# An antibody against a demethylase, side chain by side chain

A phenylalanine sits on a strand of this demethylase, in a site it shares with a glycine-rich loop and with helices bearing both acidic and nonpolar side chains. What should an antibody Fv offer such a surface? Every structure and binding effect here is a model prediction, not an experimental finding.

Target: MLEIDNNKEFKILRLNKQEILKIGGCGICDSCNKALSNDGFMICVLFSCYCEKCYQEWYKVAINHEEDREIEKDVYENIKSKIKT

Starting Fv: VH: QVQLVQSGAEVKKPGASVKVSCKAFGYTFTDYIMHWVRQAPGQGLEWVGWIYPALGTTRYAQKFQGRVTMTRDTSISTAYMELSRLRSDDTAVYYCARGRKPKSSAFGSWGQGTMVTVSS VL: DIQMTQSPSSVSASVGDRVTIACQASQYNEFFLNWYQQRPGKAPQLLIYKASTLQSGVPSRFSGSGSGTDFTLTINSLQPEDFATYYCQQKRFGDYTFGGGTKLEIK

Here is the predicted structure of the unmutated complex.
């Protein structure tokens, strides 16, 4: 898995197909419902996995709200723990 | 104060379509996912789908795929749910519900509900 | 494929009693397990989110617990206004699912 740095301070994880399956995903973009053709972008604050196109569109308009940071952190730590080897 | 106000009750014949509206007050409409949930008389709650108003992107429960369309008009802070090819078992109260902050997947604010009756 | 099993489907209890309602998720969900109260003829209202966090304005006699796939809602010292149906609900990725509901009758 790859942690994606960003100027909005979201917790974003780029996951391959095996990692998505390991956390219980099914290889579908949670935004557009199309099959993921490549890696998925785990948006921890949404507990959602997007394709690259849908992630970029969301990122353009997304606002990081302070009250969401605790739940985002909890999801992020849990996903990393489940992926660890 | 967050408030969601839905359109009035509808009576439809089988095979018709219905479009329910949900107008949002007291928050930035485009910041939150809007959900639709239905409840048949005497039955439990059933999630229909969501729309993200900032992008107009949607996700529908598998049961409704191909029959439901969710849209929005950001200029009037209003979400819409349209259900086509109505059957008698679509008779239900339809709620809109906004996601909660923090983003915990909970539905923190609910509309008053819209009764849709499909005559058998 | 998300499924929720909620039990019991109904319960009768007296004012002052403690009632426990169970919810079992088909898959892991402690971060996104929520509880709602629905009074007759009204829209549902959020009681508890993230399994155990009370929504603002909810009386402290309500509590949630559990992790993984097994969750409970507890109502201590039942009050007459607690006559309602209670639903658990989960999110997993983009999908949302409700439990079948528990009708609480106060006698």
């Amino acid at each position: 898995m790859l942690e994606i740095d960003n100027n909005k301070e979201f917790k974003i994880l780029r996951l391959n197909k095996q990692e998505i399956l390991k956390i219980g995903g099914c290889g579908i973009c949670d935004s557009c419902n199309k099959a993921l053709s490549n890696d998925g972008f785990m948006i921890c604050v949404l507990f959602s996995c997007y394709c690259e196109k849908c992630y970029q569109e969301w990122y353009k308009v997304a606002i990081n709200h302070e009250e969401d940071r605790e739940i985002e952190k909890d999801v992020y730590e849990n996903i990393k723990s489940k992926i660890k080897t | 104060q967050v408030q969601l106000v839905q359109s009035g009750a509808e009576v439809k014949k089988p095979g018709a379509s219905v479009k329910v509206s949900c107008k949002a007050f007291g928050y930035t409409f485009t910041d939150y996912i809007m959900h639709w949930v239905r409840q048949a008389p005497g039955q439990g709650l059933e999630w229909v789908g969501w729309i993200y108003p900032a992008l107009g992107t949607t996700r529908y429960a598998q049961k409704f795929q191909g029959r439901v369309t969710m849209t929005r008009d950001t200029s009037i802070s209003t979400a819409y749910m349209e259900l086509s090819r109505l059957r008698s078992d679509d008779t239900a109260v339809y709620y809109c519900a906004r996601g909660r902050k923090p983003k915990s997947s909970a539905f923190g604010s609910w509309g008053q509900g819209t009764m849709v009756t499909v005559s058998s | 494929d998300i499924q929720m099993t909620q039990s019991p489907s109904s319960v009768s209890a007296s004012v002052g009693d403690r009632v426990t309602i169970a919810c079992q998720a088909s898959q892991y969900n402690e971060f996104f397990l929520n509880w709602y109260q629905q009074r007759p003829g009204k829209a549902p209202q959020l009681l508890i989110y993230k399994a155990s966090t009370l929504q603002s304005g909810v009386p402290s006699r309500f509590s949630g617990s559990g992790s993984g796939t097994d969750f409970t809602l507890t109502i201590n010292s039942l009050q007459p206004e607690d006559f309602a149906t209670y639903y658990c609900q989960q999110k997993r990725f983009g999908d949302y699912t409700f439990g079948g509901g528990t009708k609480l009758e106060i006698k």

Numbering is sequential along each chain. Antibody residues are marked heavy or light; unmarked ones, like that phenylalanine, F47, are the target's. Each candidate is made from and compared with the working design, the best so far.

## The F47 strand and its surroundings

Q: Heavy P102 in CDR-H3 grazes E67 and D68, while light F93 in CDR-L3 rests on I23, G24, G25, M42 and C49. Suppose heavy P102L/light F93G were present. Would the Fv be a poorer binder?

A: Yes, it is predicted to be poorer, and no reliable pose emerges. Glycine removes a well-packed ring, a plausible cost, but the two mutations cannot be judged separately.

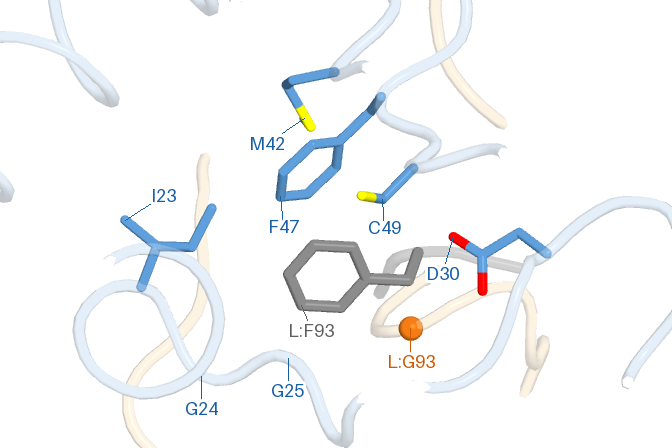
Light F93G, overlaid on the earlier pose near I23, G24, M42 and C49, with the old side chain gray, the new residue orange and target residues blue. The close-ups each come from a single predicted structure, whose polar contacts are dashed; the text follows the consensus of the predictions, so the two can differ.

Q: Heavy R59 in CDR-H2 forms a salt bridge with D30 and a hydrogen bond with N33. If our budget covers only improvements, does heavy R59Y qualify?

A: It doesn't; predicted binding goes down. The pose is uncertain, but a neutral tyrosine presumably cannot replace the charge pairing.

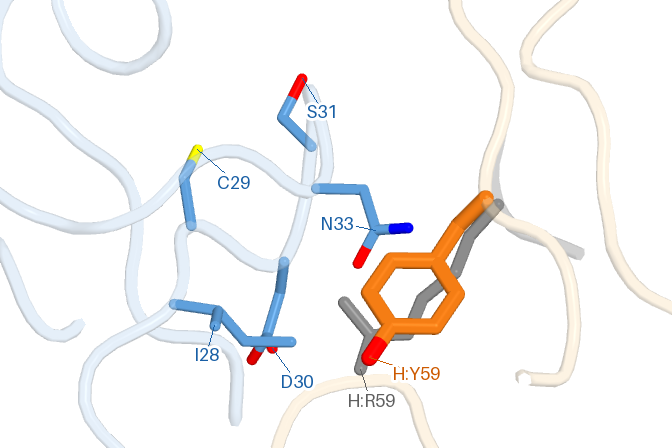
Heavy R59Y beside D30, S31 and N33.

Q: Light F32 in CDR-L1 lies against F47, I71 and V75. Light K91 touches F47 and hydrogen-bonds to S48 and the backbone of L46 and F47. How does light F32P/K91R affect affinity?

A: Computed affinity decreases, with no dependable structure. Proline may cost packing and arginine may fit the lysine's site badly; either could be responsible.

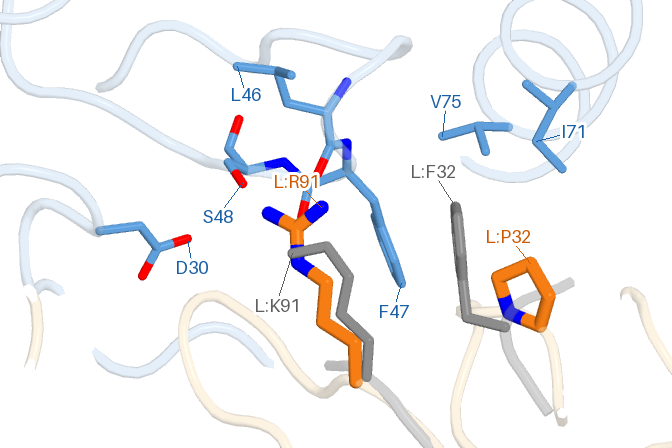
Light F32P/K91R, overlaid on the earlier pose near L46, F47, S48, I71 and V75.

Q: Does light F32S alone, replacing that same ring on F47, I71 and V75, tighten or loosen the modelled complex?

A: It loosens it. The new contacts are unresolved, but small, polar serine probably leaves this nonpolar patch uncovered.

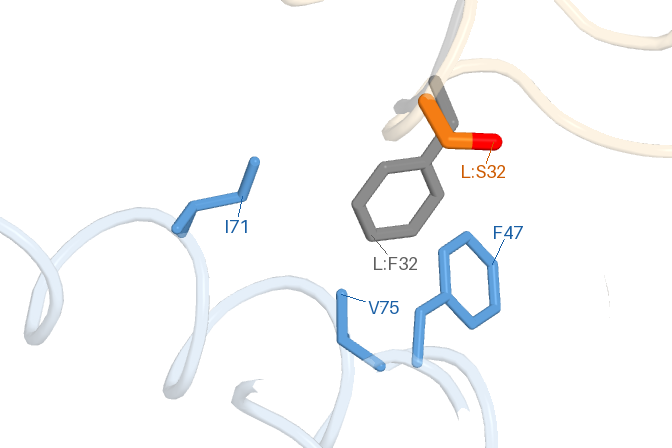
Light F32S beside F47, I71 and V75.

Q: Suppose heavy P102I replaced the proline that skims E67 and D68. Would binding be poorer?

A: Yes, the model predicts so, and the starting Fv remains the working design. No trustworthy pose results, and proline's slight contacts do not explain the loss.

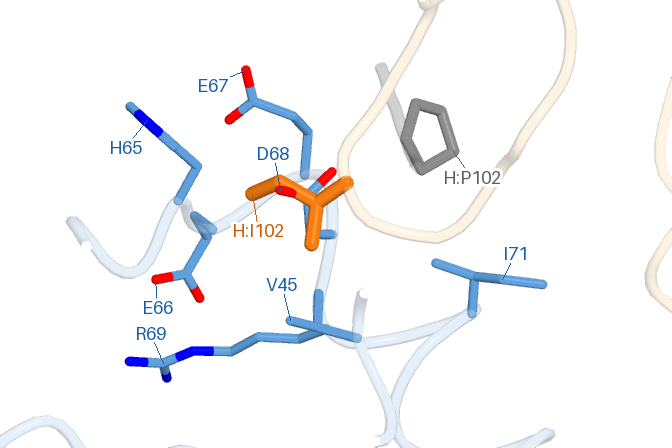
Heavy P102I, overlaid on the earlier pose near V45, E67, D68 and I71.

## CDR-L3 and the glycine loop

Q: Light R92 leans on G24. Does light R92W earn a place in a budget reserved for improvements?

A: It does; predicted binding goes up, and this becomes the working design. Tryptophan keeps the G24 contact, hydrogen-bonds to its backbone and reaches F47, while heavy Y52 gains contact with V61. The indole likely suits this spot because it combines a broad face with a hydrogen-bond donor.

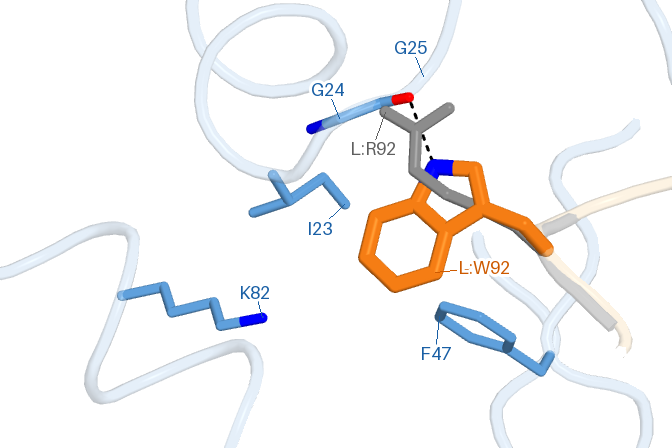
Light R92W beside I23, G24, F47 and K82.

Q: Light F93 now touches I23, G24, G25, D30, M42, F47 and C49. What does light F93I do to affinity?

A: Predicted affinity falls sharply, and the model cannot place the Fv with confidence. Being nonpolar seems insufficient here: branched isoleucine probably cannot lie against the glycines as a flat ring does.

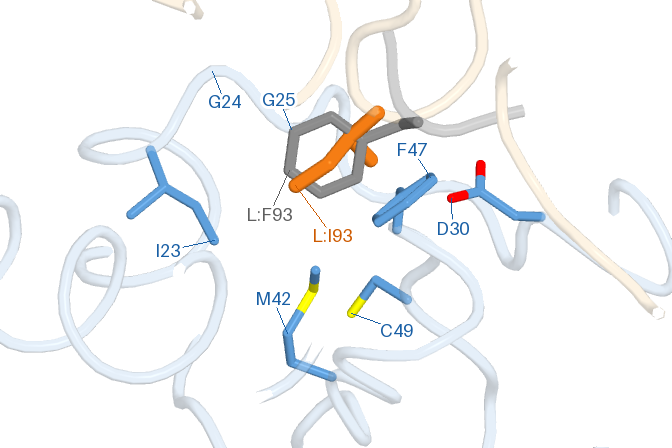
Light F93I among G24, G25, M42, F47 and C49.

Q: Heavy W50 only brushes D30 and S31, whereas light F93 spans the glycine loop and neighbouring strands. Does heavy W50N/light F93N tighten or loosen the complex?

A: It greatly loosens the modelled complex, leaving no clear pose. Loss of the light F93 ring would fit the other results at that position, although heavy W50N may contribute.

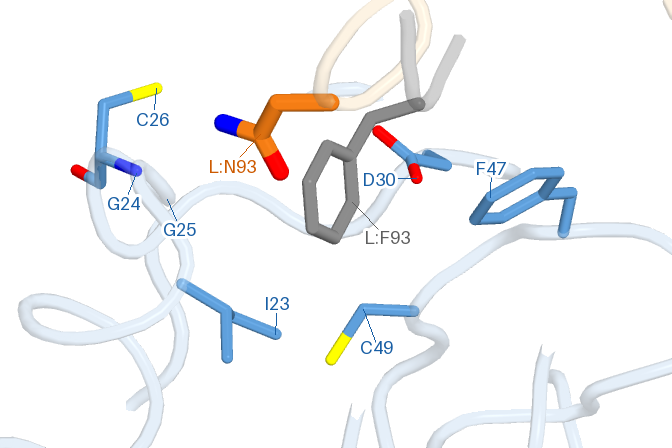
Light F93N beside I23, G24, G25, F47 and C49.

Q: Light W92 bonds to the G24 backbone and covers G24 and F47. With light W92T, would we have a poorer binder?

A: Yes, a poorer one is predicted. The geometry is unsettled, but threonine is probably too short to bridge loop and strand.

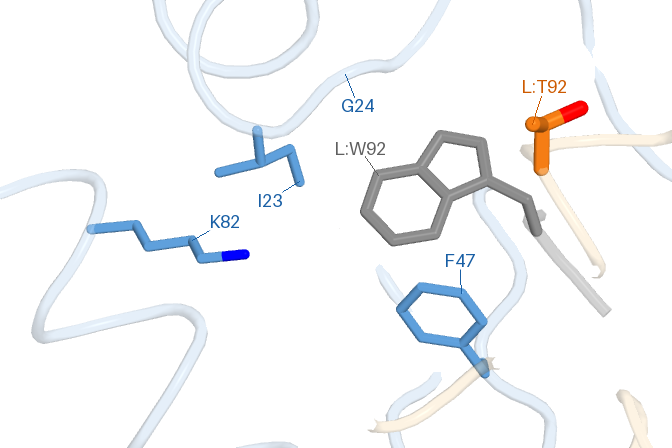
Light W92T beside I23, G24 and F47.

## The heavy-chain loops and the helices

Q: In the working design, heavy K103 hydrogen-bonds to the backbone of I63. If we pay only for better binding, does heavy K103L qualify?

A: It doesn't; predicted binding is about flat, so lysine stays. Leucine trades the hydrogen bond for contact with L46, and light K50 loses a salt bridge to D74. The gain and losses may cancel.

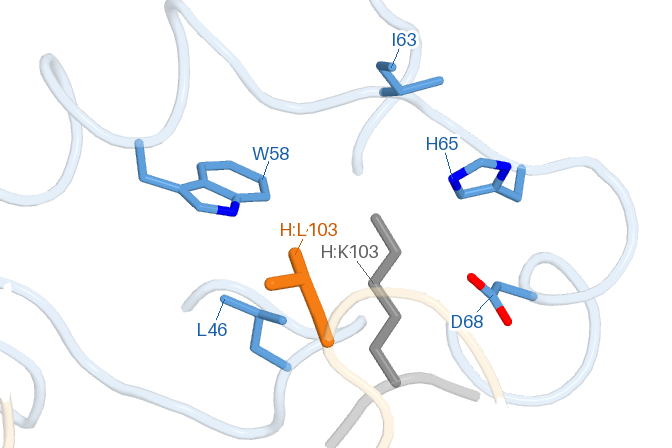
Heavy K103L beside L46, W58, I63 and D68.

Q: Heavy I33 in CDR-H1 has no consistent target contact, and heavy P102 now rests on I71. How would you evaluate heavy I33Y/P102L?

A: Computed affinity increases greatly, and both mutations enter the working design. Tyrosine meets L46 and hydrogen-bonds to Y50. Leucine nestles against V45, L46, I71 and E72, and its backbone hydrogen-bonds to that of V45. Heavy R100 gains a salt bridge to E67, heavy K101 exchanges E67 packing for a bond to the I63 backbone, and heavy R59 loses its D30 salt bridge.

Better coverage around L46 plausibly helps, as may a backbone NH that proline lacks. Yet neither mutation earns the credit alone: heavy P102L also appears in a losing pair, and isoleucine at that position fares worse than proline.

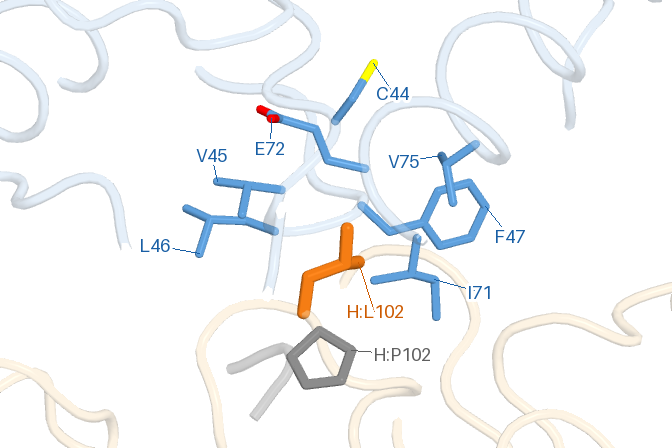
Heavy P102L among V45, L46, I71 and E72.

Q: Heavy W50 makes only glancing contact with D30, S31 and Y50. Does heavy W50N by itself tighten or loosen the modelled complex?

A: It loosens it. Asparagine finds no steady partner. Heavy L55 shifts from E57 to W58, heavy R100 loses its E67 salt bridge, heavy K101 returns from I63 to E67, and heavy R59 regains its D30 salt bridge. The tryptophan may therefore act indirectly, by supporting neighbouring loops.

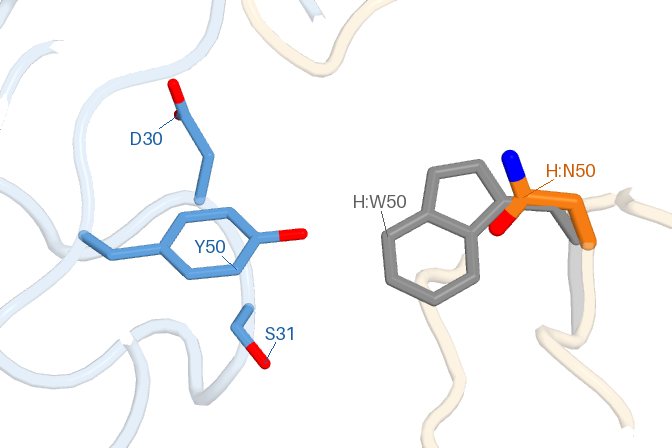
Heavy W50N beside D30, S31 and Y50.

Q: Heavy K103 now scarcely reaches D68. Suppose heavy K103Y were present. Would the Fv bind more poorly?

A: No, it is predicted to bind better, and the mutation is kept. Tyrosine settles against V45, L46, W58 and D68 and hydrogen-bonds to the I63 backbone. Heavy R59 gains a bond to the D30 backbone, heavy K101 leaves I63 and H65 for E67, and heavy R100 loses its E67 salt bridge. Tyrosine seems to unite the packing and hydrogen bonding that leucine and lysine offer separately, though leucine is tested in a different background.

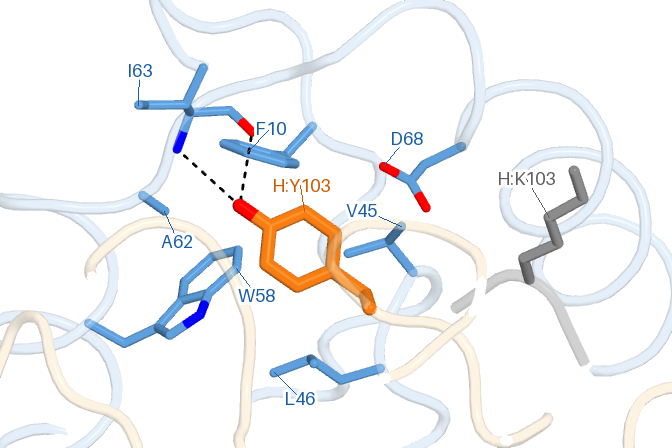
Heavy K103Y near V45, L46, W58 and I63, with the earlier binder overlaid on the new pose.

Q: Heavy K101 lies along E67 and bonds to its backbone. Is heavy K101T worth funding as an improvement?

A: It is; expected binding goes up, and threonine joins the working design. It still touches E67 and adds a hydrogen bond to D68. Heavy Y33 now bonds to W58, and heavy Y103 gains packing against F10 and I63. A short polar side chain may let these neighbours seat more closely.

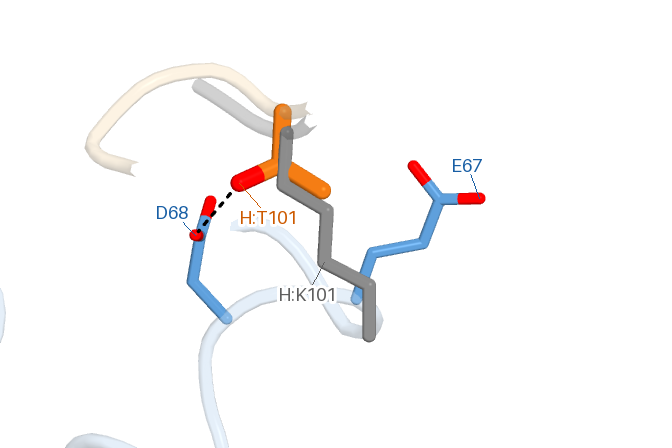
Heavy K101T beside E67 and D68.

## CDR-L1 between strand and helix

Q: Light F32 still covers F47, I71 and V75. Does light F32L tighten or loosen the complex?

A: Neither; modelled binding is about the same, and phenylalanine stays. Leucine touches only F47, and light K91 loses its own F47 packing. The contacts do not explain this tolerance, though leucine preserves nonpolar bulk that serine lacks.

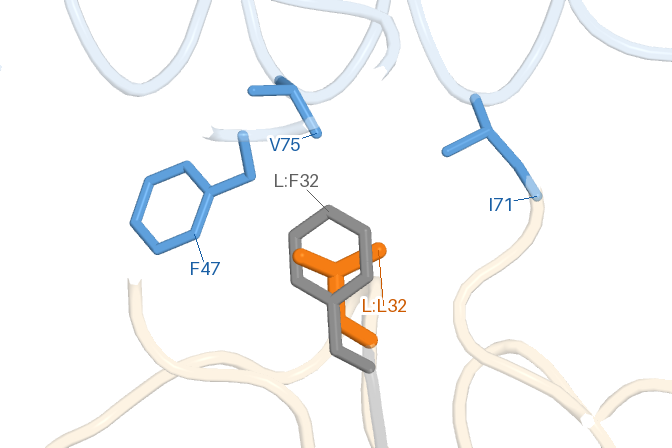
Light F32L beside F47, I71 and V75.

## The whole interface

The best design carries heavy I33Y/K101T/P102L/K103Y and light R92W, and is predicted to bind far better than the starting Fv, in a confidently modelled pose.

Final Fv: VH: QVQLVQSGAEVKKPGASVKVSCKAFGYTFTDYYMHWVRQAPGQGLEWVGWIYPALGTTRYAQKFQGRVTMTRDTSISTAYMELSRLRSDDTAVYYCARGRTLYSSAFGSWGQGTMVTVSS VL: DIQMTQSPSSVSASVGDRVTIACQASQYNEFFLNWYQQRPGKAPQLLIYKASTLQSGVPSRFSGSGSGTDFTLTINSLQPEDFATYYCQQKWFGDYTFGGGTKLEIK

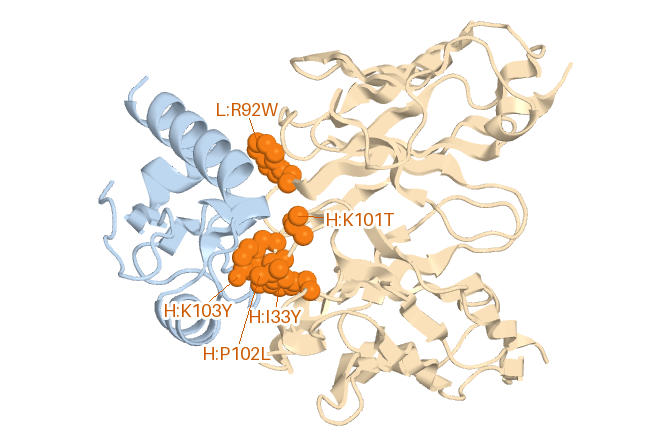
The final complex, with the target pale blue, the binder pale orange and side chains that differ from the start as orange spheres.

What, then, does this target want? Around F47 and the glycine loop, the predictions favor flat aromatics: tryptophan at light 92 and phenylalanine at light 93. Light 32 calls for nonpolar bulk, either phenylalanine or leucine, while light K91 supplies hydrogen bonds to L46 and S48.

Around L46, W58 and D68, they favor heavy Y33 and heavy L102 as a pair, a tyrosine at heavy 103 that both packs and hydrogen-bonds, and a small polar threonine at heavy 101. Despite the nearby acids, neither of those last two positions needs a positive charge.

The predictions argue for keeping heavy R59 by D30 and heavy W50 despite its faint contact. They argue against isoleucine at heavy 102, against small polar residues at light 32 or 92, and most strongly against giving up the ring at light 93.